# Reshaping a minibinder against the bacterial HU protein

The target was an HU family DNA-binding protein, one of the small, basic proteins that help organize bacterial chromosomes.

Target sequence: MTKKELIKSIANKTKLSQKTVAQVLDSFLEELVEVAKSKGTLSLVGYLTLGVKKRGSRTAINPKTKQKVTIPAKDVPFIKVGSKIKEAVK

The site lay mostly along the target's beta strands and an intervening loop, where lysines and arginines mingled with nonpolar side chains and exposed backbone. The binder, a helical protein of 90 residues, met it with helices 1, 2 and 4.

Starting binder sequence: SAEIVIDQLDVILLMPEMPAWARRRAEMLRIRISNMMAEAEDQGHQQQEEVYIAARNMFLGLLTELERRFPDEGESIREFVAGGREIVNQ

Predicted starting complex, target first:
Amino acid sequence: MTKKELIKSIANKTKLSQKTVAQVLDSFLEELVEVAKSKGTLSLVGYLTLGVKKRGSRTAINPKTKQKVTIPAKDVPFIKVGSKIKEAVK
Amino acid sequence: SAEIVIDQLDVILLMPEMPAWARRRAEMLRIRISNMMAEAEDQGHQQQEEVYIAARNMFLGLLTELERRFPDEGESIREFVAGGREIVNQ
């Protein structure tokens, strides 16, 4: 299912125009990006959690040189599947 | 733990001599493994061990691909491949 197909499906179910549904969906997607930029969490309980995991600076071994290398701190996004979705695939 | 694999993927991303396809693959694997770790975070030791085994196998697969695609590129890639296998198989 593509974004375009999702818009059509939601418009049909809600009796809203595809234009209106597209505007709401685009705003939702923008909110996901803003949550990530703020290093926050968006929890849609039962469905999904979008978050950012902070990984601090740390030392690892470069397997080529066998010497320690400092890995700089990095934030990594993640998506966790909620219970309603896990139940649906059973 | 699967964090050892993430650390080695991050070492690849810090190595300018790595081919672009390998760095891109390492970025994709890093995201995939981070999602698997987040999914297993609230589960038991068995699920967390399964994530580690899967992450290790994905990394070993990348090392094998590096070896196959760079047989004549010089010792630096071969040394990384050998050392990387050693680190994740400890």
């Amino acid at each position: 299912m593509t974004k375009k197909e999702l818009i059509k499906s939601i418009a049909n179910k809600t009796k809203l125009s595809q234009k209106t549904v597209a505007q709401v969906l685009d705003s939702f997607l923008e909110e996901l990006v803003e949550v990530a930029k703020s290093k926050g969490t968006l929890s849609l309980v039962g469905y999904l959690t979008l978050g950012v995991k902070k990984r601090g600076s740390r030392t690892a071994i470069n397997p080529k040189t066998k010497q320690k290398v400092t890995i700089p701190a990095k934030d990594v996004p993640f998506i966790k599947v909620g219970s309603k979705i896990k139940e649906a695939v059973k | 733990s699967a964090e050892i694999v993430i650390d080695q993927l991050d070492v690849i991303l810090l190595m300018p001599e790595m081919p672009a396809w390998a760095r891109r693959r390492a970025e994709m694997l890093r995201i995939r493994i981070s999602n698997m770790m987040a999914e297993a975070e609230d589960q038991g030791h068995q699920q967390q061990e399964e994530v580690y085994i899967a992450a290790r196998n994905m990394f070993l697969g990348l090392l094998t691909e590096l070896e196959r695609r760079f047989p004549d590129e010089g010792e630096s890639i071969r040394e990384f491949v050998a050392g990387g296998r050693e680190i994740v198989n400890q």

All structures here were computed, and the consequence of each change was judged from a prediction of the interface rather than measured. Each mutant was made from, and compared with, the incumbent, meaning the best binder up to that point.

## Helices 1 and 2 along the strands

The first mutant changed Glu3 to Met and Ala38 to Arg. Glu3, in helix 1, had formed a salt bridge with target Lys53, while Ala38, in helix 2, rested on target Phe78. The predicted effect was negative, and the binder could not be placed reliably. Removing an acid and adding a base probably suited this positive surface poorly, though neither change was tested alone.

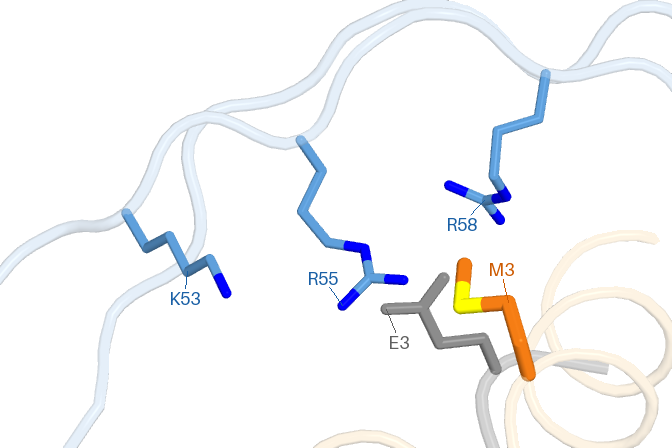
Glu3 to Met near target Lys53, Arg55 and Arg58, with the old side chain gray, the new one orange and target residues blue. In every panel, a dashed line is a polar contact in that particular model; only those that persist from model to model count as bonds in the text.

Next came Ser34 to Asn and Ala38 to Val, both in helix 2, where the serine had only grazed target Val76 and the alanine lay against target Phe78. This mutant was predicted to bind more tightly and became the incumbent. Asn34 settled against Val76, Val38 reached target Lys80 as well as Phe78, and binder Glu41 gained a salt bridge to target Lys53. The somewhat larger side chains may together have filled spare room along the strands.

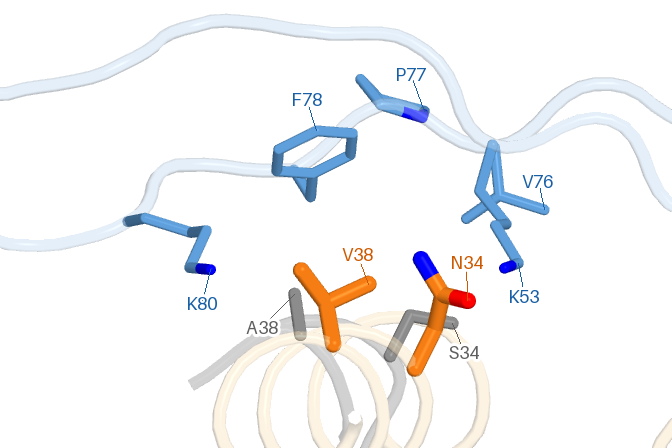
Ser34 to Asn and Ala38 to Val, with target Lys53, Val76, Phe78 and Lys80.

## The target's loop and neighboring arginines

In helix 4, Phe80 to Ile replaced a ring that lay against target Pro63 and Lys64. Predicted binding was essentially unchanged, so the incumbent stayed. Ile80 touched only Lys64, but helix 1 contacts shifted and binder Met15 reached Pro63, perhaps compensating for the ring.

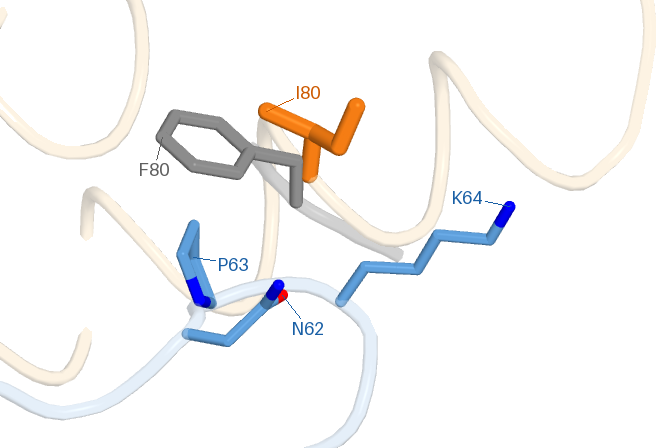
Phe80 to Ile beside target Asn62, Pro63 and Lys64.

Glu3 to Tyr was then paired with Asp7 to Tyr. In the incumbent, both helix 1 acids formed salt bridges with target Arg55, and Asp7 also paired with target Arg58 and touched Ile71. The changes were expected to reduce affinity sharply, and no dependable binding arrangement emerged. Tyrosine is bulky and uncharged, so lost charge pairing, crowding or both could have been responsible.

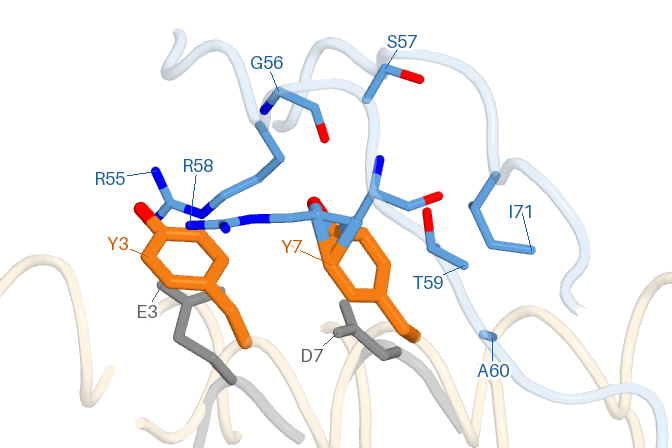
Glu3 to Tyr and Asp7 to Tyr, with target Arg55, Arg58, Ala60 and Ile71.

## Helix 2 at the strand edge

Another mutant combined Asn35 to Ala with Val38 to Ala. Asn35 had hydrogen-bonded to the backbone of target Ile79, both residues had touched target Phe78, and Val38 also met target Lys80. It underperformed badly in silico, leaving the binder's placement uncertain. Trimming both side chains presumably removed a polar anchor along with the packing beside it.

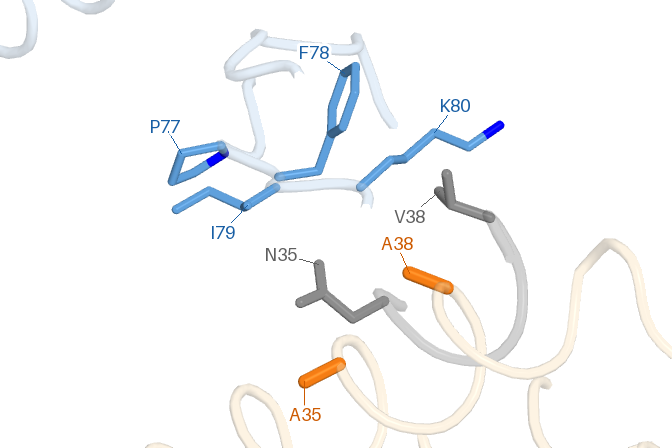
Asn35 to Ala and Val38 to Ala opposite target Pro77, Phe78, Ile79 and Lys80.

Asn35 to Ala was also made alone, removing the amide that met target Phe78 and the Ile79 backbone. It was predicted to weaken binding, though less than the double change. Ala35 made no persistent contact, and binder Asn34 came away from target Val76. A methyl group cannot hydrogen-bond to a strand edge, which likely explained the loss. The milder outcome suggested that Val38 had offered some support in this background.

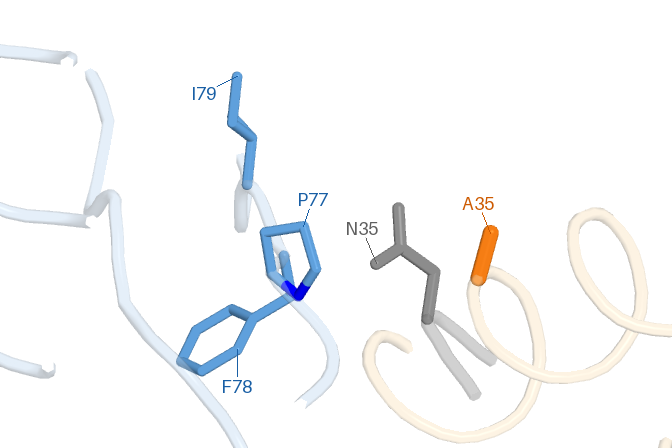
Asn35 to Ala with target Pro77, Phe78 and Ile79.

## Polar and nonpolar contacts around the loop

Glu3 to Gln and Glu79 to Asp altered, respectively, an acid paired with target Arg55 and a helix 4 residue lying against target Lys64. The predicted effect was neutral, and neither was kept. Gln3 hydrogen-bonded to Arg55 and touched target Arg58, while Asp79 stayed against Lys64. Binder Asp7 lost its bridge to Arg55, but Asn34 gained a hydrogen bond there. Neutral polar groups apparently could stand in for some of the charge pairing.

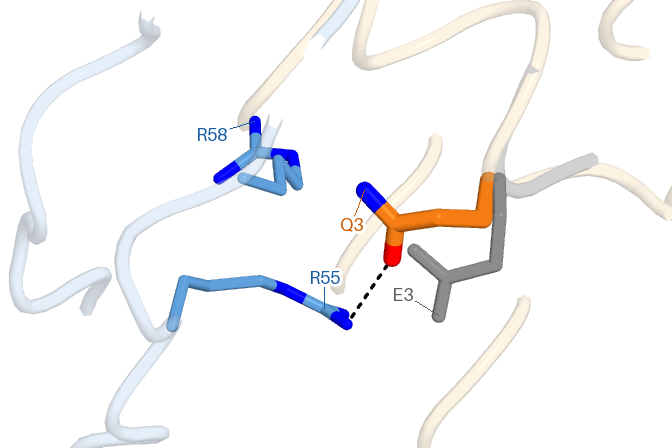
Glu3 to Gln beside target Arg55 and Arg58.

The following mutant changed Gln8 to Ala and Glu79 to Phe. From helix 1, Gln8 had hydrogen-bonded to the target's Ile61 backbone and touched Pro63, while Glu79 lay against target Lys64. Weaker binding was predicted. Phe79 still met Lys64, whereas Ala8 had no lasting partner. The missing backbone bond was a plausible cause, although losing an acid near a lysine could also have mattered.

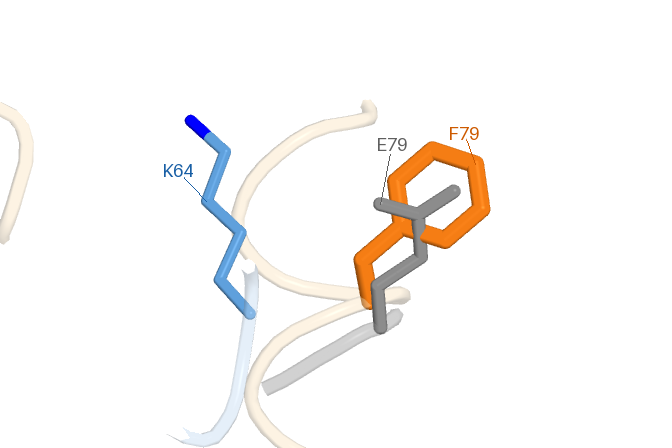
Glu79 to Phe next to target Lys64.

Leu14 to Tyr came with Arg30 to Lys. Leu14, in helix 1, had covered target Ile71 and Pro72, while Arg30, in helix 2, sat near the like charges of target Arg55, Arg58 and Lys74. The mutant performed about as well as the incumbent in silico and was not adopted. Tyr14 retained only Pro72, and Lys30 remained close to Lys74. Exchanging one base for another probably left some repulsion in place.

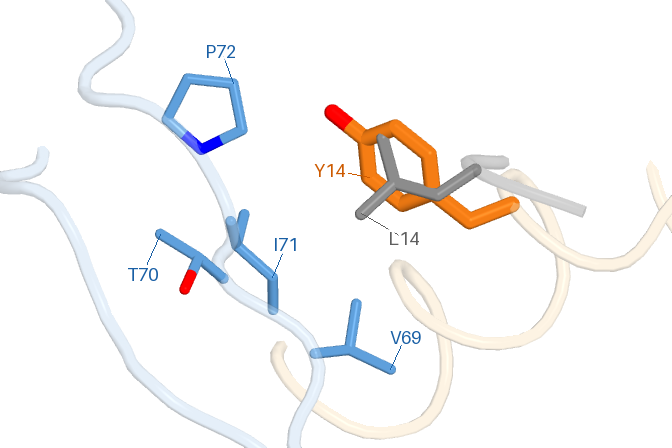
Leu14 to Tyr with target Val69, Thr70, Ile71 and Pro72.

## Helix 2 from target Lys74 to Lys86

Val38 to Ala was next combined with Val81 to Ala in the binder's helix 4. Val38 had touched target Phe78 and Lys80, while binder Val81 had no consistent target contact. The predicted effect was negative. Ala38 kept both neighbors, but binder Asn35 lost Phe78 and Glu41 lost its bridge to target Lys53. Either looser interface packing or a disturbance within the binder could have accounted for this.

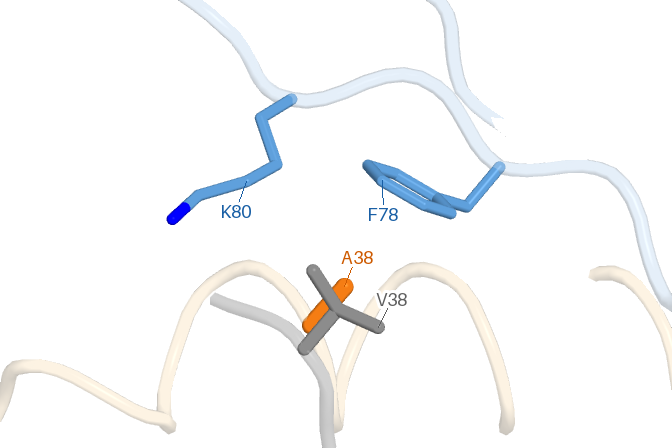
Val38 to Ala against target Phe78 and Lys80.

Glu39 to Lys reversed the charge of a helix 2 residue that had paired with target Lys86, leaned on Lys80 and hydrogen-bonded to the target's Val81 backbone. This was predicted to weaken binding greatly. Lys39 held none of those contacts, most likely because the nearby target lysines repelled it.

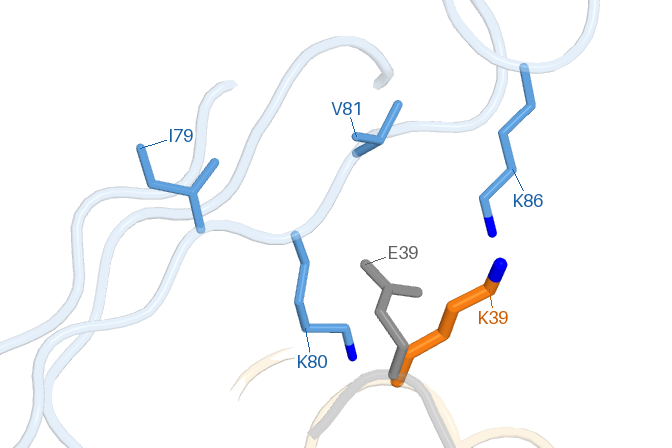
Glu39 to Lys among target Ile79, Lys80, Val81 and Lys86.

Asn35 to Ser and Glu39 to Gln then altered the residues bonded to the target backbone at Ile79 and Val81. The pair was expected to enhance affinity, and both changes were carried forward. Both backbone bonds survived, and Gln39 gave up the salt bridge to target Lys86 while packing against target Val81. Binder Ile31 now touched target Pro77, and Asn34 hydrogen-bonded to that proline's backbone. Helix 2 seemed to fit the strand more closely, though the credit could not be divided between the changes.

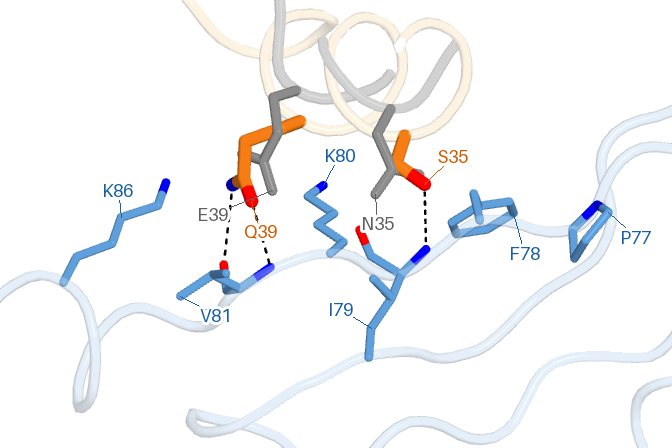
Asn35 to Ser and Glu39 to Gln along target Pro77, Phe78, Ile79, Val81 and Lys86.

Arg30 to Ile replaced a side chain that lay against target Val76 and Lys74, with its positive charge close to the lysine's. The mutant outperformed the incumbent in silico and took its place. Ile30 kept the Val76 contact, and binder Asp10 gained a salt bridge to Lys74. Unlike the earlier lysine, isoleucine removed the charge, which probably relieved repulsion and freed Lys74 to pair with an acid.

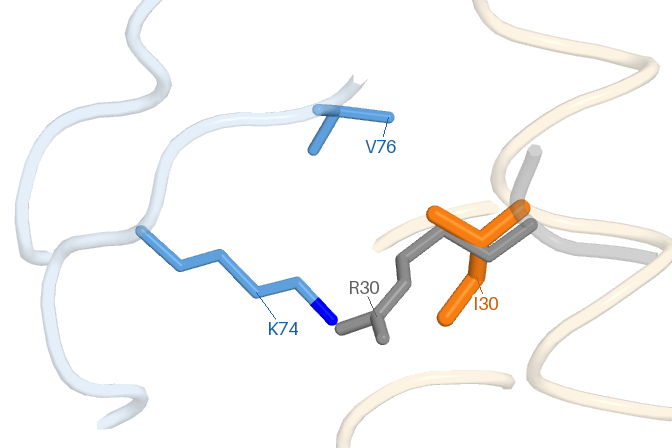
Arg30 to Ile beside target Lys74 and Val76.

Val38 to Ala was now tried alone, at a stage when the valine touched only target Phe78. Predicted affinity hardly moved, and valine was retained. Ala38 met Phe78 and target Lys80, while binder Glu3 replaced Glu41 as the partner of target Lys53. The valine's extra bulk thus appeared dispensable in this background, whatever it had contributed earlier.

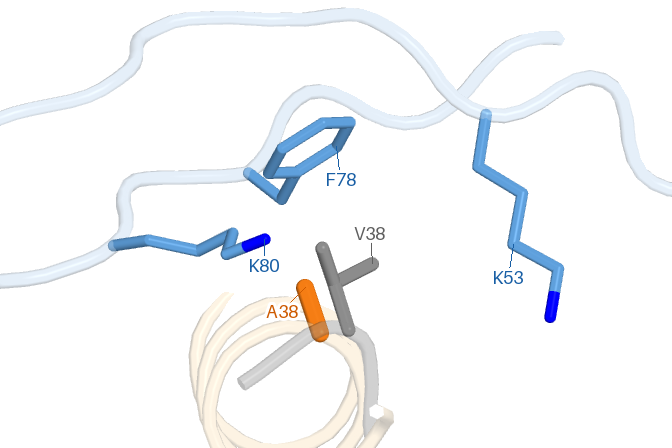
Val38 to Ala with target Lys53, Phe78 and Lys80.

Asn34 to Ile exchanged a residue that hydrogen-bonded to the backbone of target Val76 and Pro77 for a nonpolar one. The predicted effect was neutral, so asparagine stayed. Ile34 lay against target Lys53, Arg55 and Val76, and this broader packing may have offset the lost hydrogen bonds.

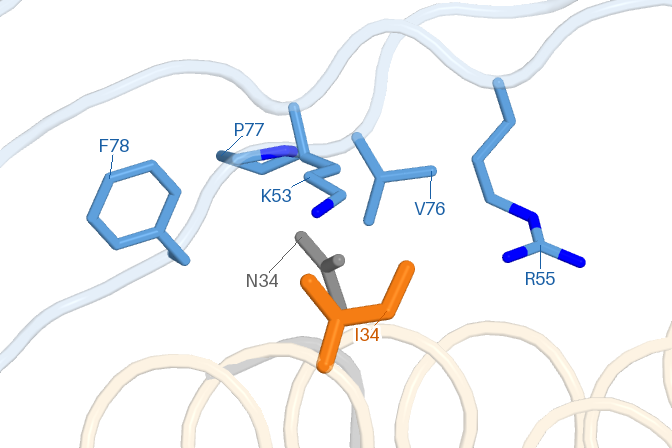
Asn34 to Ile near target Lys53, Arg55, Val76 and Pro77.

## Helix 1 and the flanks of the site

In helix 1, Ile6 to Tyr accompanied Asp10 to Ala. Ile6 had rested on target Arg55, while Asp10 bridged to target Arg58 and Lys74 and touched Ile71. The mutant was predicted to bind about as tightly as the incumbent, which remained. Tyr6 and Ala10 preserved the packing on Arg55 and Ile71. Binder Glu3 picked up a salt bridge to Arg58, possibly covering for the missing acid.

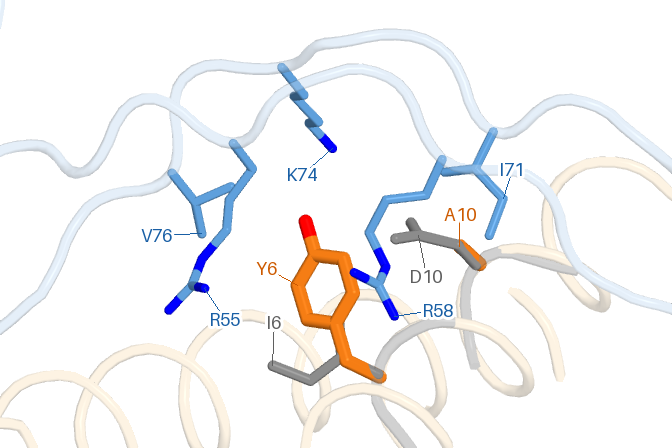
Ile6 to Tyr and Asp10 to Ala, with target Arg55, Arg58, Ile71 and Lys74.

Glu17 to Tyr and Phe80 to Gly followed. Glu17, in a binder loop, had formed a salt bridge with target Lys64, and Phe80 lay on target Pro63. The predicted effect was strongly negative, with no trustworthy model of the complex. The binder may have lost its hold on the target loop, and glycine may also have destabilized helix 4 in a way the earlier isoleucine had not.

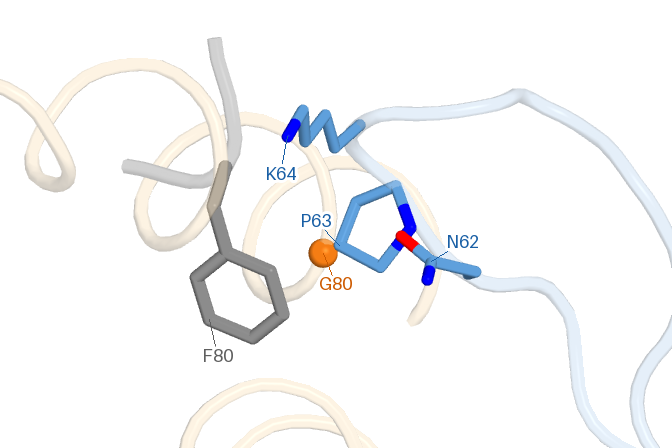
Phe80 to Gly, with the mutant laid onto the incumbent's pose, near target Asn62, Pro63 and Lys64.

Another pairing was Glu17 to Gln with Gln39 to His. Glu17 had bridged to target Lys64, while Gln39 touched target Lys80 and Val81 and bonded to the latter's backbone. These changes were expected to reduce affinity. Gln17 only brushed Lys64, and His39 stayed against Lys80 but hydrogen-bonded to target Lys86 instead of the backbone. Either the lost salt bridge or the lost backbone bond might have been the cause.

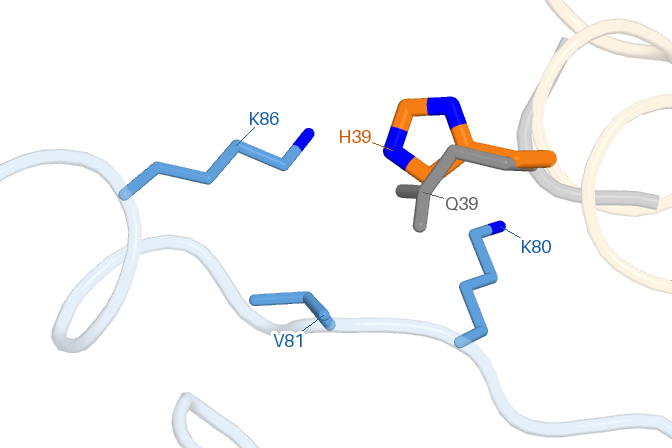
Gln39 to His beside target Lys80, Val81 and Lys86.

Ile6 to Arg and Leu14 to Met changed the helix 1 residues resting, respectively, on target Arg55 and on target Ile71 and Pro72. The mutant underperformed in silico. Arg6 brought positive charge close to Arg55 and target Arg58, and Arg55 paired with binder Asp10 in place of Glu3. Met14 kept only Ile71. Since tyrosine had been tolerated at each position in other mutants, repulsion seemed the likelier explanation, although it was not isolated.

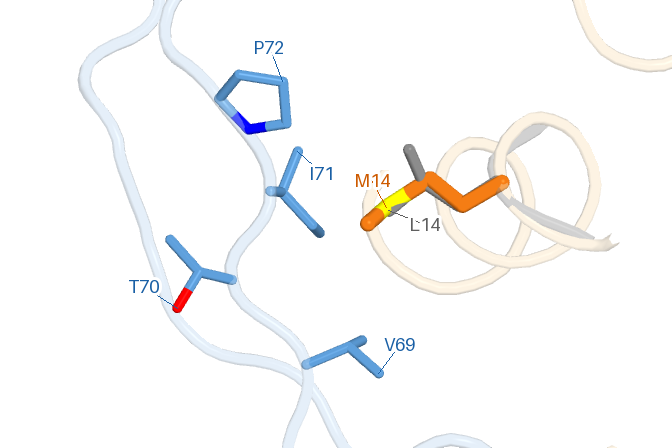
Leu14 to Met with target Val69, Thr70, Ile71 and Pro72.

## The interface as a whole

The best design was the incumbent established by Arg30 to Ile, which also carried Ser34 to Asn, Asn35 to Ser, Ala38 to Val and Glu39 to Gln. All its changes lay in helix 2. It was predicted to bind far more tightly than the starting binder, with a confidently modelled interface.

Final binder sequence: SAEIVIDQLDVILLMPEMPAWARRRAEMLIIRINSMMVQAEDQGHQQQEEVYIAARNMFLGLLTELERRFPDEGESIREFVAGGREIVNQ

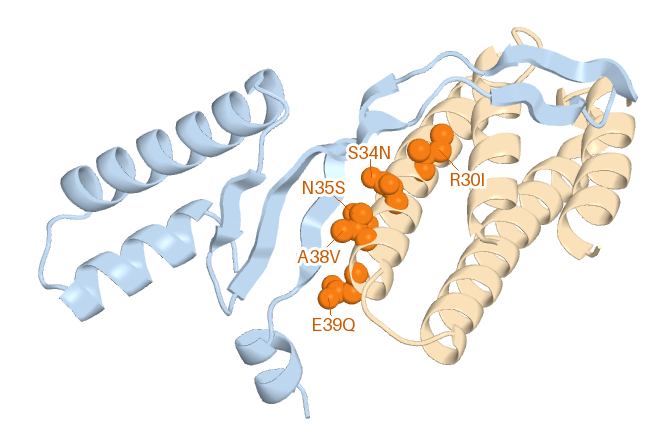
The final complex, with the target pale blue, the binder pale orange and the side chains that differ from the start as orange spheres.

The predictions favored a binder that answered the target's positive charge and hydrogen-bonded to its exposed backbone. That meant an acidic patch of Glu3, Asp7 and Asp10 facing target Arg55, Arg58 and Lys74, with Glu17 near target Lys64. The charge at position 3 or 10 appeared expendable when neighbors compensated. For the backbone bonds, the favored residues were Gln8, a small polar side chain such as Ser35, and Gln39.

Nonpolar contacts completed the favored interface, with binder Leu14 on target Ile71 and Pro72, Ile30 on target Val76, valine or alanine at position 38 on target Phe78, and a substantial hydrophobic residue at position 80 against the target loop. Position 34 accepted either asparagine or isoleucine.

The predictions argued most directly against positive charge at binder positions 30 and 39 and against alanine at 35. On the less certain evidence of paired changes, they also disfavored arginine at 6 or 38, tyrosines at both 3 and 7, alanine at 8, histidine at 39, and stripping away the loop contacts at 17 and 80.